# Reading a minibinder interface on a PqqD family chaperone

The target is a PqqD family chaperone of lasso peptide biosynthesis from Metabacillus fastidiosus. Proteins of this family typically recognize the leader segment of a precursor peptide.

Target sequence: MEQILELPLNTQIVRSEGFVASDMDGEKVMMSIANGKYYNLGETGGVIWDFLQSPVSINQIVTKLMSEYDVEERVCREEVLSFLVLLYKEGLVKTNQKEDR

The site spans a group of β-strands and the helices beside them. On the strands, the target presents Val20, Met24, Val29, Met31 and Tyr38, a largely nonpolar surface. Its helices contribute Thr44, Ile48, Glu79, Phe83, Leu86 and Leu87.

Starting minibinder, 77 residues: SKNAKAGAGVLGEMMIFELSRKQIEELIKAAQNDPDAAEELVELIEEELKEEGEEDAEEKAAKLAKLLFILVKKYLS

Backbone model:
Amino acid sequence: MEQILELPLNTQIVRSEGFVASDMDGEKVMMSIANGKYYNLGETGGVIWDFLQSPVSINQIVTKLMSEYDVEERVCREEVLSFLVLLYKEGLVKTNQKEDR
Amino acid sequence: SKNAKAGAGVLGEMMIFELSRKQIEELIKAAQNDPDAAEELVELIEEELKEEGEEDAEEKAAKLAKLLFILVKKYLS
Repeated sequence: MEQILELPLNTQIVRSEGFVASDMDGEKVMMSIANGKYYNLGETGGVIWDFLQSPVSINQIVTKLMSEYDVEERVCREEVLSFLVLLYKEGLVKTNQKEDR
Repeated sequence: SKNAKAGAGVLGEMMIFELSRKQIEELIKAAQNDPDAAEELVELIEEELKEEGEEDAEEKAAKLAKLLFILVKKYLS
């Protein structure tokens, strides 16, 4: 459980397959029949979800968000990490489980 | 307009909702063009939102039901 909170900043993360998503008034809503759940990622969460179409690191996501939003890096990093950990816990994203070098 | 200062940050909390067995049944029926399933789905979602204390549960349920119907169509197509 606690190991989910230790995503390295250079770990490549990409969205899992088998989920469907659509926008509702600028917010991203997703559904998983397999999980028996639906999710509202919000507006900025939807932007992150779109970045996850291809493998990206936490650092890359933070950089992209700071180019679009007026936010301090430390706040952005903390929120992105928490958000990705939650997505990972729900199985909505996966890591490229390559060895760190 | 996109200023996220003073502890607000850039992300709202992600919200996670359980799909009840009845909600799943009505979603599948709606995807099979059952004309009553969409209305039943709205009612099920509205009751769930009311139990969770959501304001404007009726309006939110209608929007969510429509969106979930779109999503189930994508899933099955």

The binder meets this site with three elements. A loop carrying Val10, Leu11 and Met14 lies against the target's helices, a short strand pairs with the target's backbone, and helix 3 covers the face of the target's strands.

Both the structures and the binding outcomes described here are computed, by scoring predicted interfaces, rather than measured. Each mutant is made from, and compared with, the best design so far, called the template.

## The N-terminal loop and the end of the strand

L11A leaves predicted binding essentially unchanged. In the starting template, the binder's loop residue Leu11 rests against target Thr44, Ile48, Glu79 and Phe83, with a backbone hydrogen bond to Glu79. Alanine trades these for contact with target Ser82, and binder Val10 and Lys74 also lose some interactions. The contacts do not explain why so much can be given up at no apparent cost. The template keeps leucine.

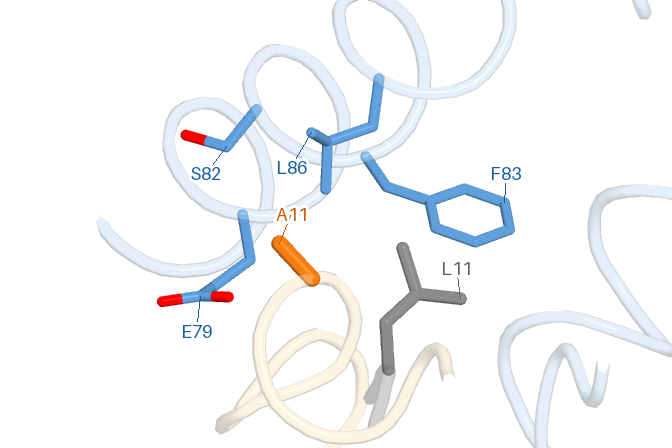
Close-up of L11A, with the old binder laid onto the new pose, the old side chain in gray, the new one in orange, and target Glu79, Ser82, Phe83 and Leu86 in blue. Each close-up shows one of several predicted models, with close polar atoms joined by dashes; the text follows the consensus of the predictions, so the two can differ.

K2R is predicted to be tolerated, without a gain that would change the template. Lys2, near the binder's N-terminus, only grazes target Glu68 and Tyr69. Arginine preserves the positive charge and finds no lasting partner, so there seems to be little at stake in the exchange.

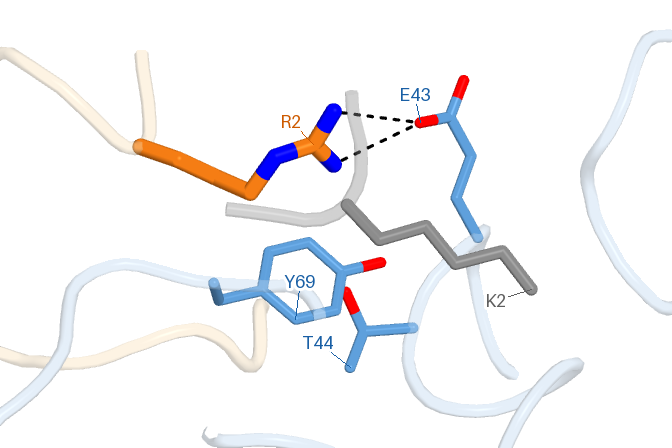
K2R, with the old binder laid onto the new pose, near target Glu43, Thr44 and Tyr69.

With G9A, the modelled interface neither improves nor deteriorates. Binder Gly9 brushes target Val75 and Glu79 from the loop, and alanine retains only the light contact with Glu79. Next door, binder Val10 and Leu11 lose their backbone hydrogen bonds to that glutamate, and Val10 stops packing against target Thr44. The added methyl group may shift a loop that has several comparable ways to sit. Glycine stays.

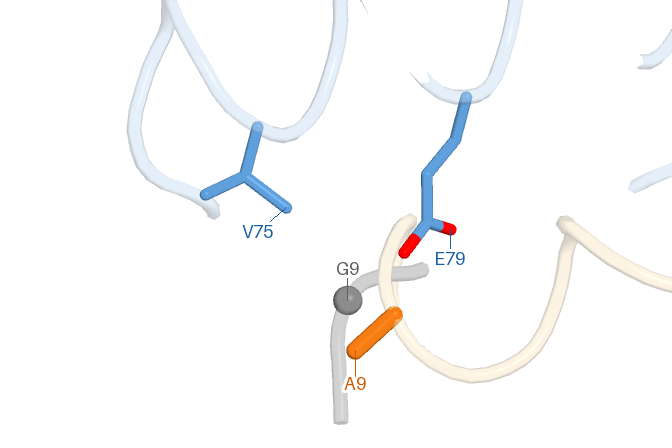
G9A beside target Val75 and Glu79.

The L19A mutant is a far poorer predicted binder and is discarded. Leu19, just beyond the binder's strand, makes a backbone-to-backbone hydrogen bond with target Gly36 and nestles against target Gly36, Lys37 and Tyr38. With alanine, the binder can no longer be placed reliably on the target. Since alanine offers the same backbone groups, the likely loss is the leucine side chain, whose bulk may hold the end of the paired strand in position.

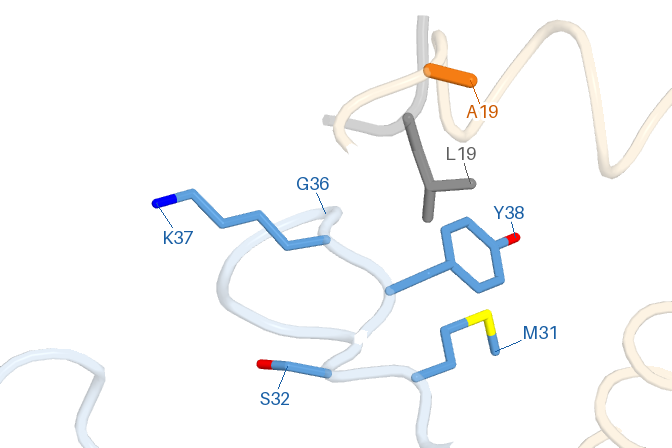
L19A with target Met31, Ser32, Gly36, Lys37 and Tyr38.

After K2M, predicted binding is about the same, and the template stands. Methionine removes the charge from this binder loop position and does not sustain lysine's faint contacts with target Glu68 and Tyr69. Any attraction between the lysine and the glutamate therefore appears to contribute little.

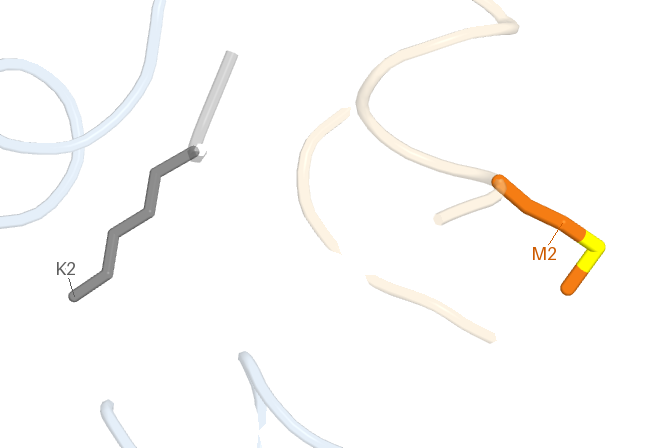
K2M, with the old binder overlaid on the new pose and no target residue close enough to draw.

L11H is predicted to be tolerated but is not carried forward. The more polar histidine leaves the target patch around Ile48 and Phe83 and touches target Ser82, as alanine does. Binder Val10 also loses its backbone hydrogen bonds to target Thr44 and Glu79, along with its contact with target Val71. Such different replacements faring alike suggests that Leu11 matters less than its snug fit implies.

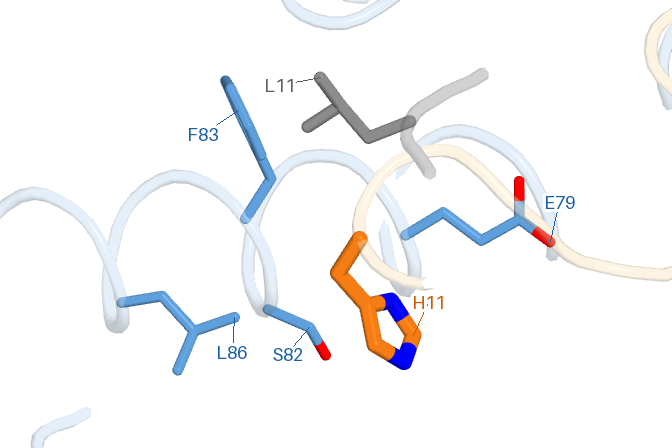
L11H, with the old binder laid onto the new pose, beside target Glu79, Ser82, Phe83 and Leu86.

N3K makes neither a better nor a poorer predicted binder. Asn3 in the binder's loop has no consistent target partner, whereas lysine reaches target Tyr69. A lysine's long hydrocarbon stem can lie against an aromatic ring, but a contact so near the chain end may be too loosely held to help. Asparagine remains in the template.

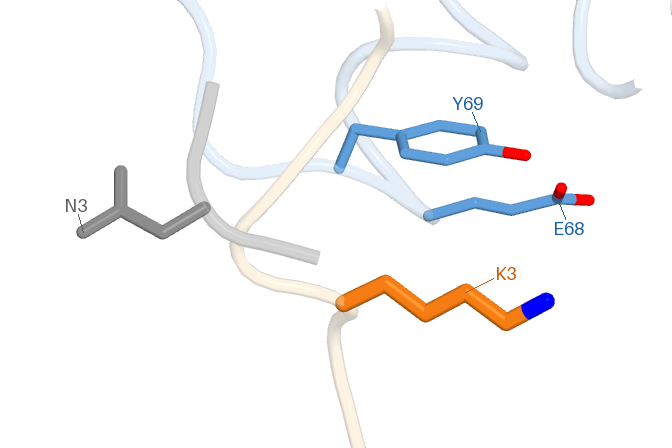
N3K, with the old binder overlaid on the new pose, near target Glu68 and Tyr69.

For K2A, predicted binding is unchanged and lysine is retained. Shortening this binder side chain to a methyl group removes its glancing contacts with target Glu68 and Tyr69. With arginine, methionine and alanine all behaving alike, neither charge nor length seems important at position 2.

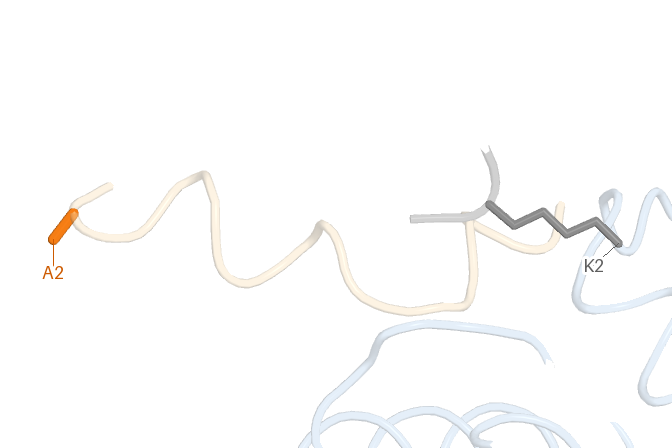
K2A, with the old binder laid onto the new pose and no target residue near enough to show.

K5Q is predicted to be neutral, leaving the template as it is. The binder's loop residue Lys5 skims target Asp70, while uncharged glutamine makes no persistent contact. Farther away, binder Lys74 loses its packing against target Val20. Nearby opposite charges often contribute little when water surrounds them, which may be the case here.

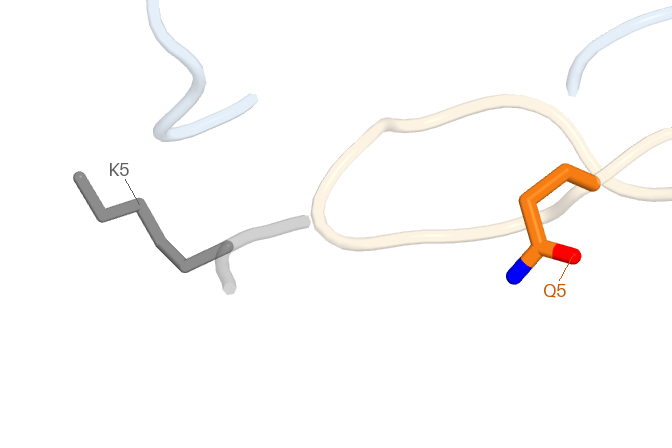
K5Q, with the old binder superimposed on the new pose and no target residue within drawing range.

## The loop leading into the strand

E13M gives a far better predicted binder and becomes the new template. Binder Glu13 only brushes target Asn40, and methionine does the same, so the direct contacts do not explain the gain. Elsewhere, target Tyr38 acquires binder Leu71 as a packing partner and loses binder Leu19. One possibility is that replacing a carboxylate with a nonpolar side chain helps the binder settle differently over the target's strands.

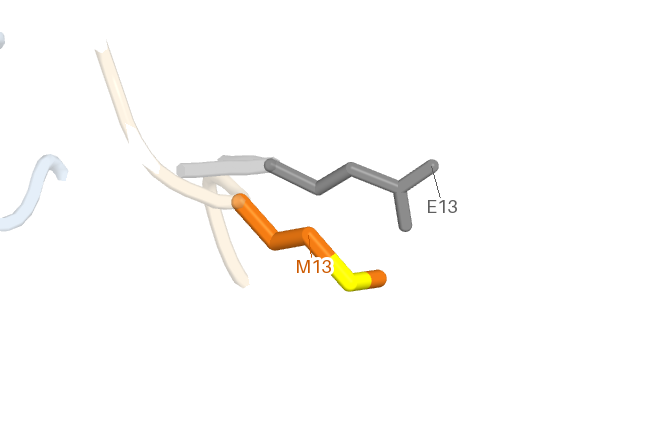
Close-up of E13M, with no target residue close enough to draw.

M14L sharply reduces predicted binding. From the binder's loop, Met14 fits among target Leu41, Phe83, Leu86 and Leu87. Leucine keeps most of these partners but misses Leu87, while binder Val10 loses target Tyr69 and target Tyr38 switches from binder Leu71 back to Leu19. Both side chains are hydrophobic, so shape is the probable difference: slender, flexible methionine can extend where branched leucine cannot. The template keeps Met14.

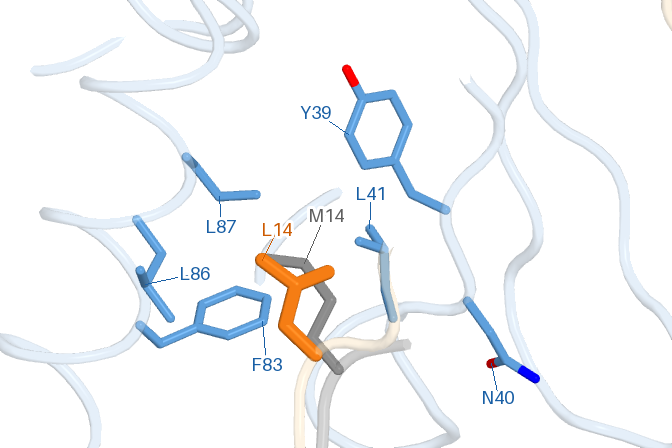
M14L among target Tyr39, Asn40, Leu41, Phe83, Leu86 and Leu87.

M13N is predicted to be damaging, so methionine stays. Asparagine lacks even the light contact that binder Met13 makes with target Asn40, and target Tyr38 again exchanges binder Leu71 for Leu19. Methionine thus outperforms both a charged and a neutral polar residue. This suggests that its length or nonpolar character matters, beyond the simple absence of charge.

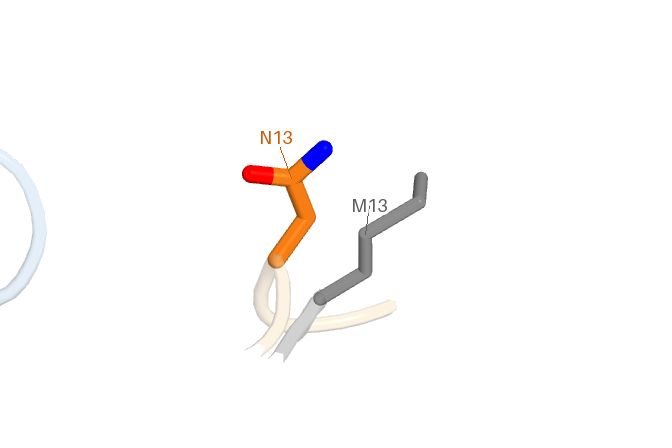
Close-up of M13N, with no target residue near enough to show.

## Helix 3 over the target's strands

With Y75W, the modelled interface deteriorates, and tyrosine is retained. Tyr75, near the end of binder helix 3, lies against target Val20 and Ile33, and tryptophan meets the same residues. Target Tyr38, however, loses binder Leu71 and regains Leu19. The larger ring finds no new partner and may instead nudge the helix out of its preferred seat.

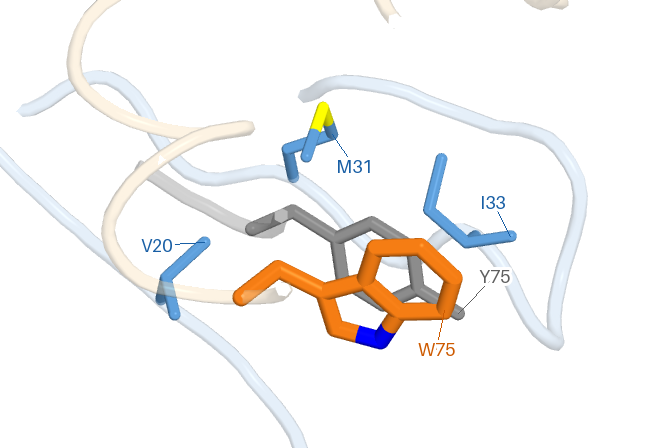
Y75W against target Val20, Met31 and Ile33.

L67Y improves predicted binding and joins E13M in the template. Before the mutation, Leu67 of binder helix 3 contacts target Met24 and Tyr38. Tyrosine keeps both, adds target Val29 and forms a hydrogen bond with target Asp25. Binder Met15 and Leu19 also come to rest against target Tyr38. Tyrosine plausibly suits this boundary because its ring covers nonpolar surface while its hydroxyl can reach a polar neighbor.

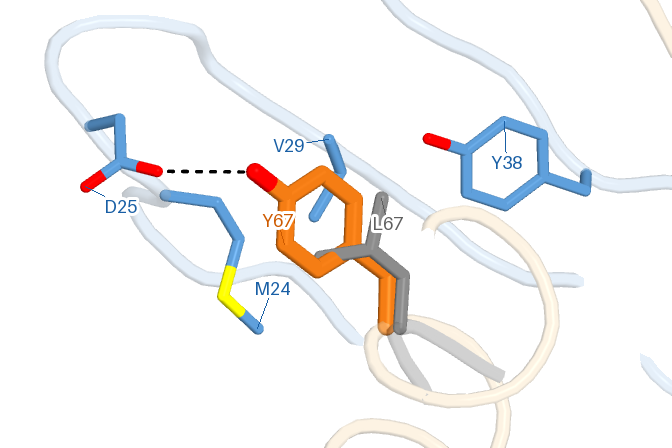
L67Y with target Met24, Asp25, Val29 and Tyr38.

The L64M mutant is a comparable predicted binder and is not adopted. Leucine and methionine both reach target Tyr38 from binder helix 3. Binder Lys63 gains a salt bridge with target Glu27, but binder Met15 and Leu19 lose their packing with target Tyr38, and Leu19 also parts from target Lys37. These gains and losses may roughly cancel.

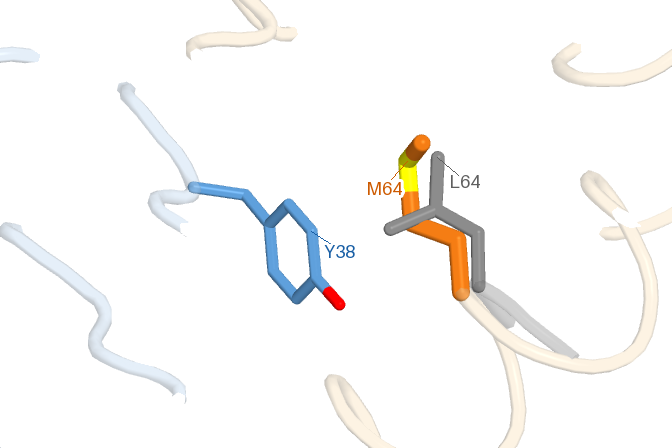
L64M beside target Tyr38.

## The loop against the target's helices

V10Y leaves predicted binding about where it is, so valine stays. Binder Val10 sits against target Thr44, Tyr69 and Val71, with backbone hydrogen bonds to target Thr44 and Glu79. Tyrosine retains only the bond to Glu79, and the backbone of binder Gly9 now bonds to that glutamate too. As at positions 9 and 11, the loop seems able to rearrange at little cost.

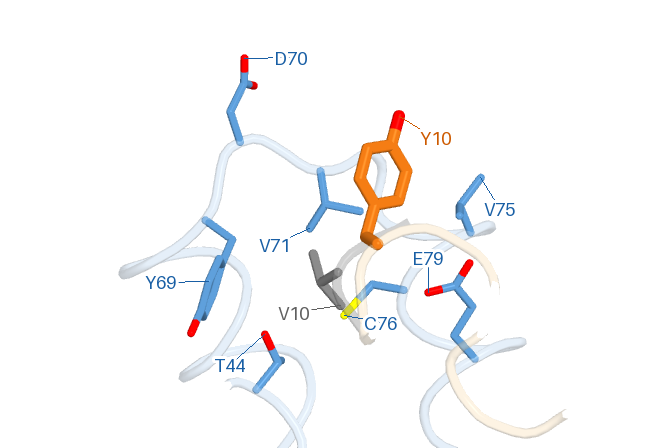
V10Y among target Thr44, Tyr69, Asp70, Val71, Val75, Cys76 and Glu79.

## The binder's helices near target Gly36 and Tyr38

L68D is predicted to be severely damaging and is rejected. Leu68 of binder helix 3 leans on target Tyr38, and with aspartate the prediction yields no trustworthy arrangement of the complex. A likely cause is the cost of stripping water from a carboxylate in nonpolar surroundings. Aspartate also favors helices much less than leucine does.

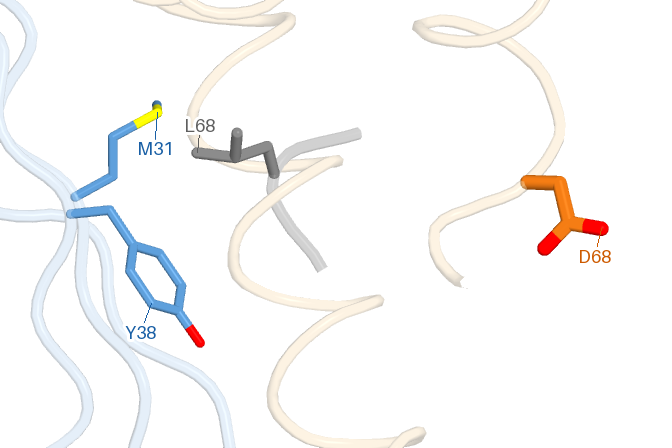
L68D, with the mutant laid onto the earlier design's pose, near target Met31 and Tyr38.

After I24P, predicted binding is greatly reduced, and isoleucine is kept. Ile24 in binder helix 1 only grazes target Gly36, and proline has no stable target contact. The effects appear farther away: binder Met15 and Leu68 lose target Tyr38, although binder Lys63 gains a salt bridge with target Glu27 and binder Tyr75 reaches target Met31. Proline restricts the backbone and lacks an amide hydrogen, so it may distort the fold that positions the interface.

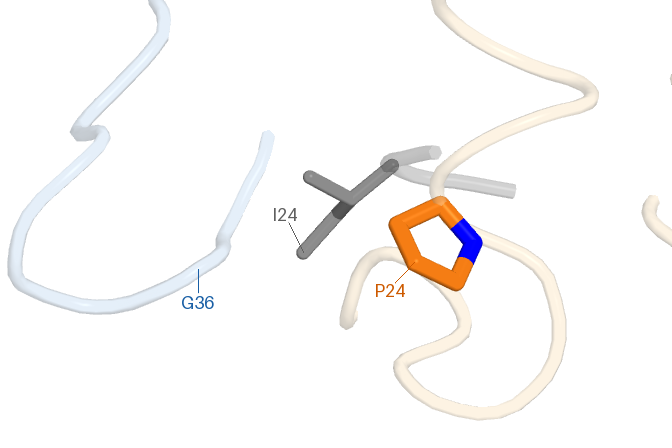
I24P near target Gly36.

## The interface as a whole

The best design carries E13M/L67Y. It is a far better predicted binder than the starting design, and its interface is modelled with confidence.

Final sequence: SKNAKAGAGVLGMMMIFELSRKQIEELIKAAQNDPDAAEELVELIEEELKEEGEEDAEEKAAKLAKYLFILVKKYLS

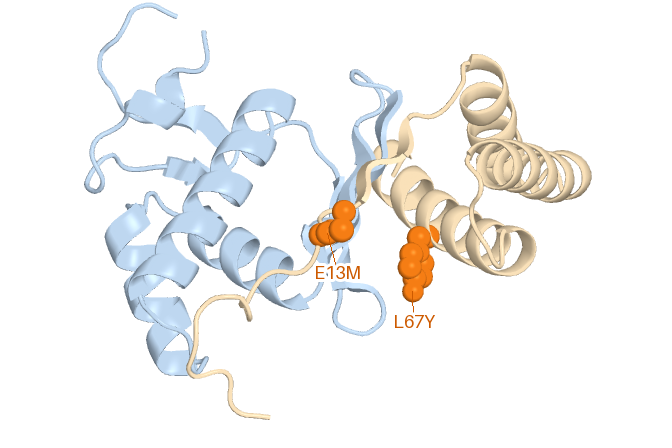
The whole final complex, with the target in pale blue, the binder in pale orange and the side chains changed by E13M/L67Y as orange spheres.

The predictions favor a binder that pairs its backbone with target Gly36, Tyr38 and Asn40 and surrounds Tyr38 with hydrophobic side chains. On the binder, this means keeping the bulk of Leu19 and the nonpolar Leu68, with either leucine or methionine at 64. Binder Leu71 is never mutated, but its contact with target Tyr38 appears with the largest gain and disappears in several poorer mutants.

They also favor methionine at binder position 14, reaching into the target pocket lined by Phe83 and Leu87, and methionine at 13, for reasons the direct contacts leave open. Tyrosine is preferred at binder position 67, where it combines packing with a hydrogen bond to target Asp25, and at 75, where tryptophan does worse.

Binder positions 2, 3, 5, 9, 10 and 11 accept the single mutations tried without predicted benefit. The changes to avoid, according to the models, are a polar residue at 13, branched leucine at 14, a small side chain at 19, a negative charge at 68, a larger ring at 75 and proline at 24 in the supporting helix.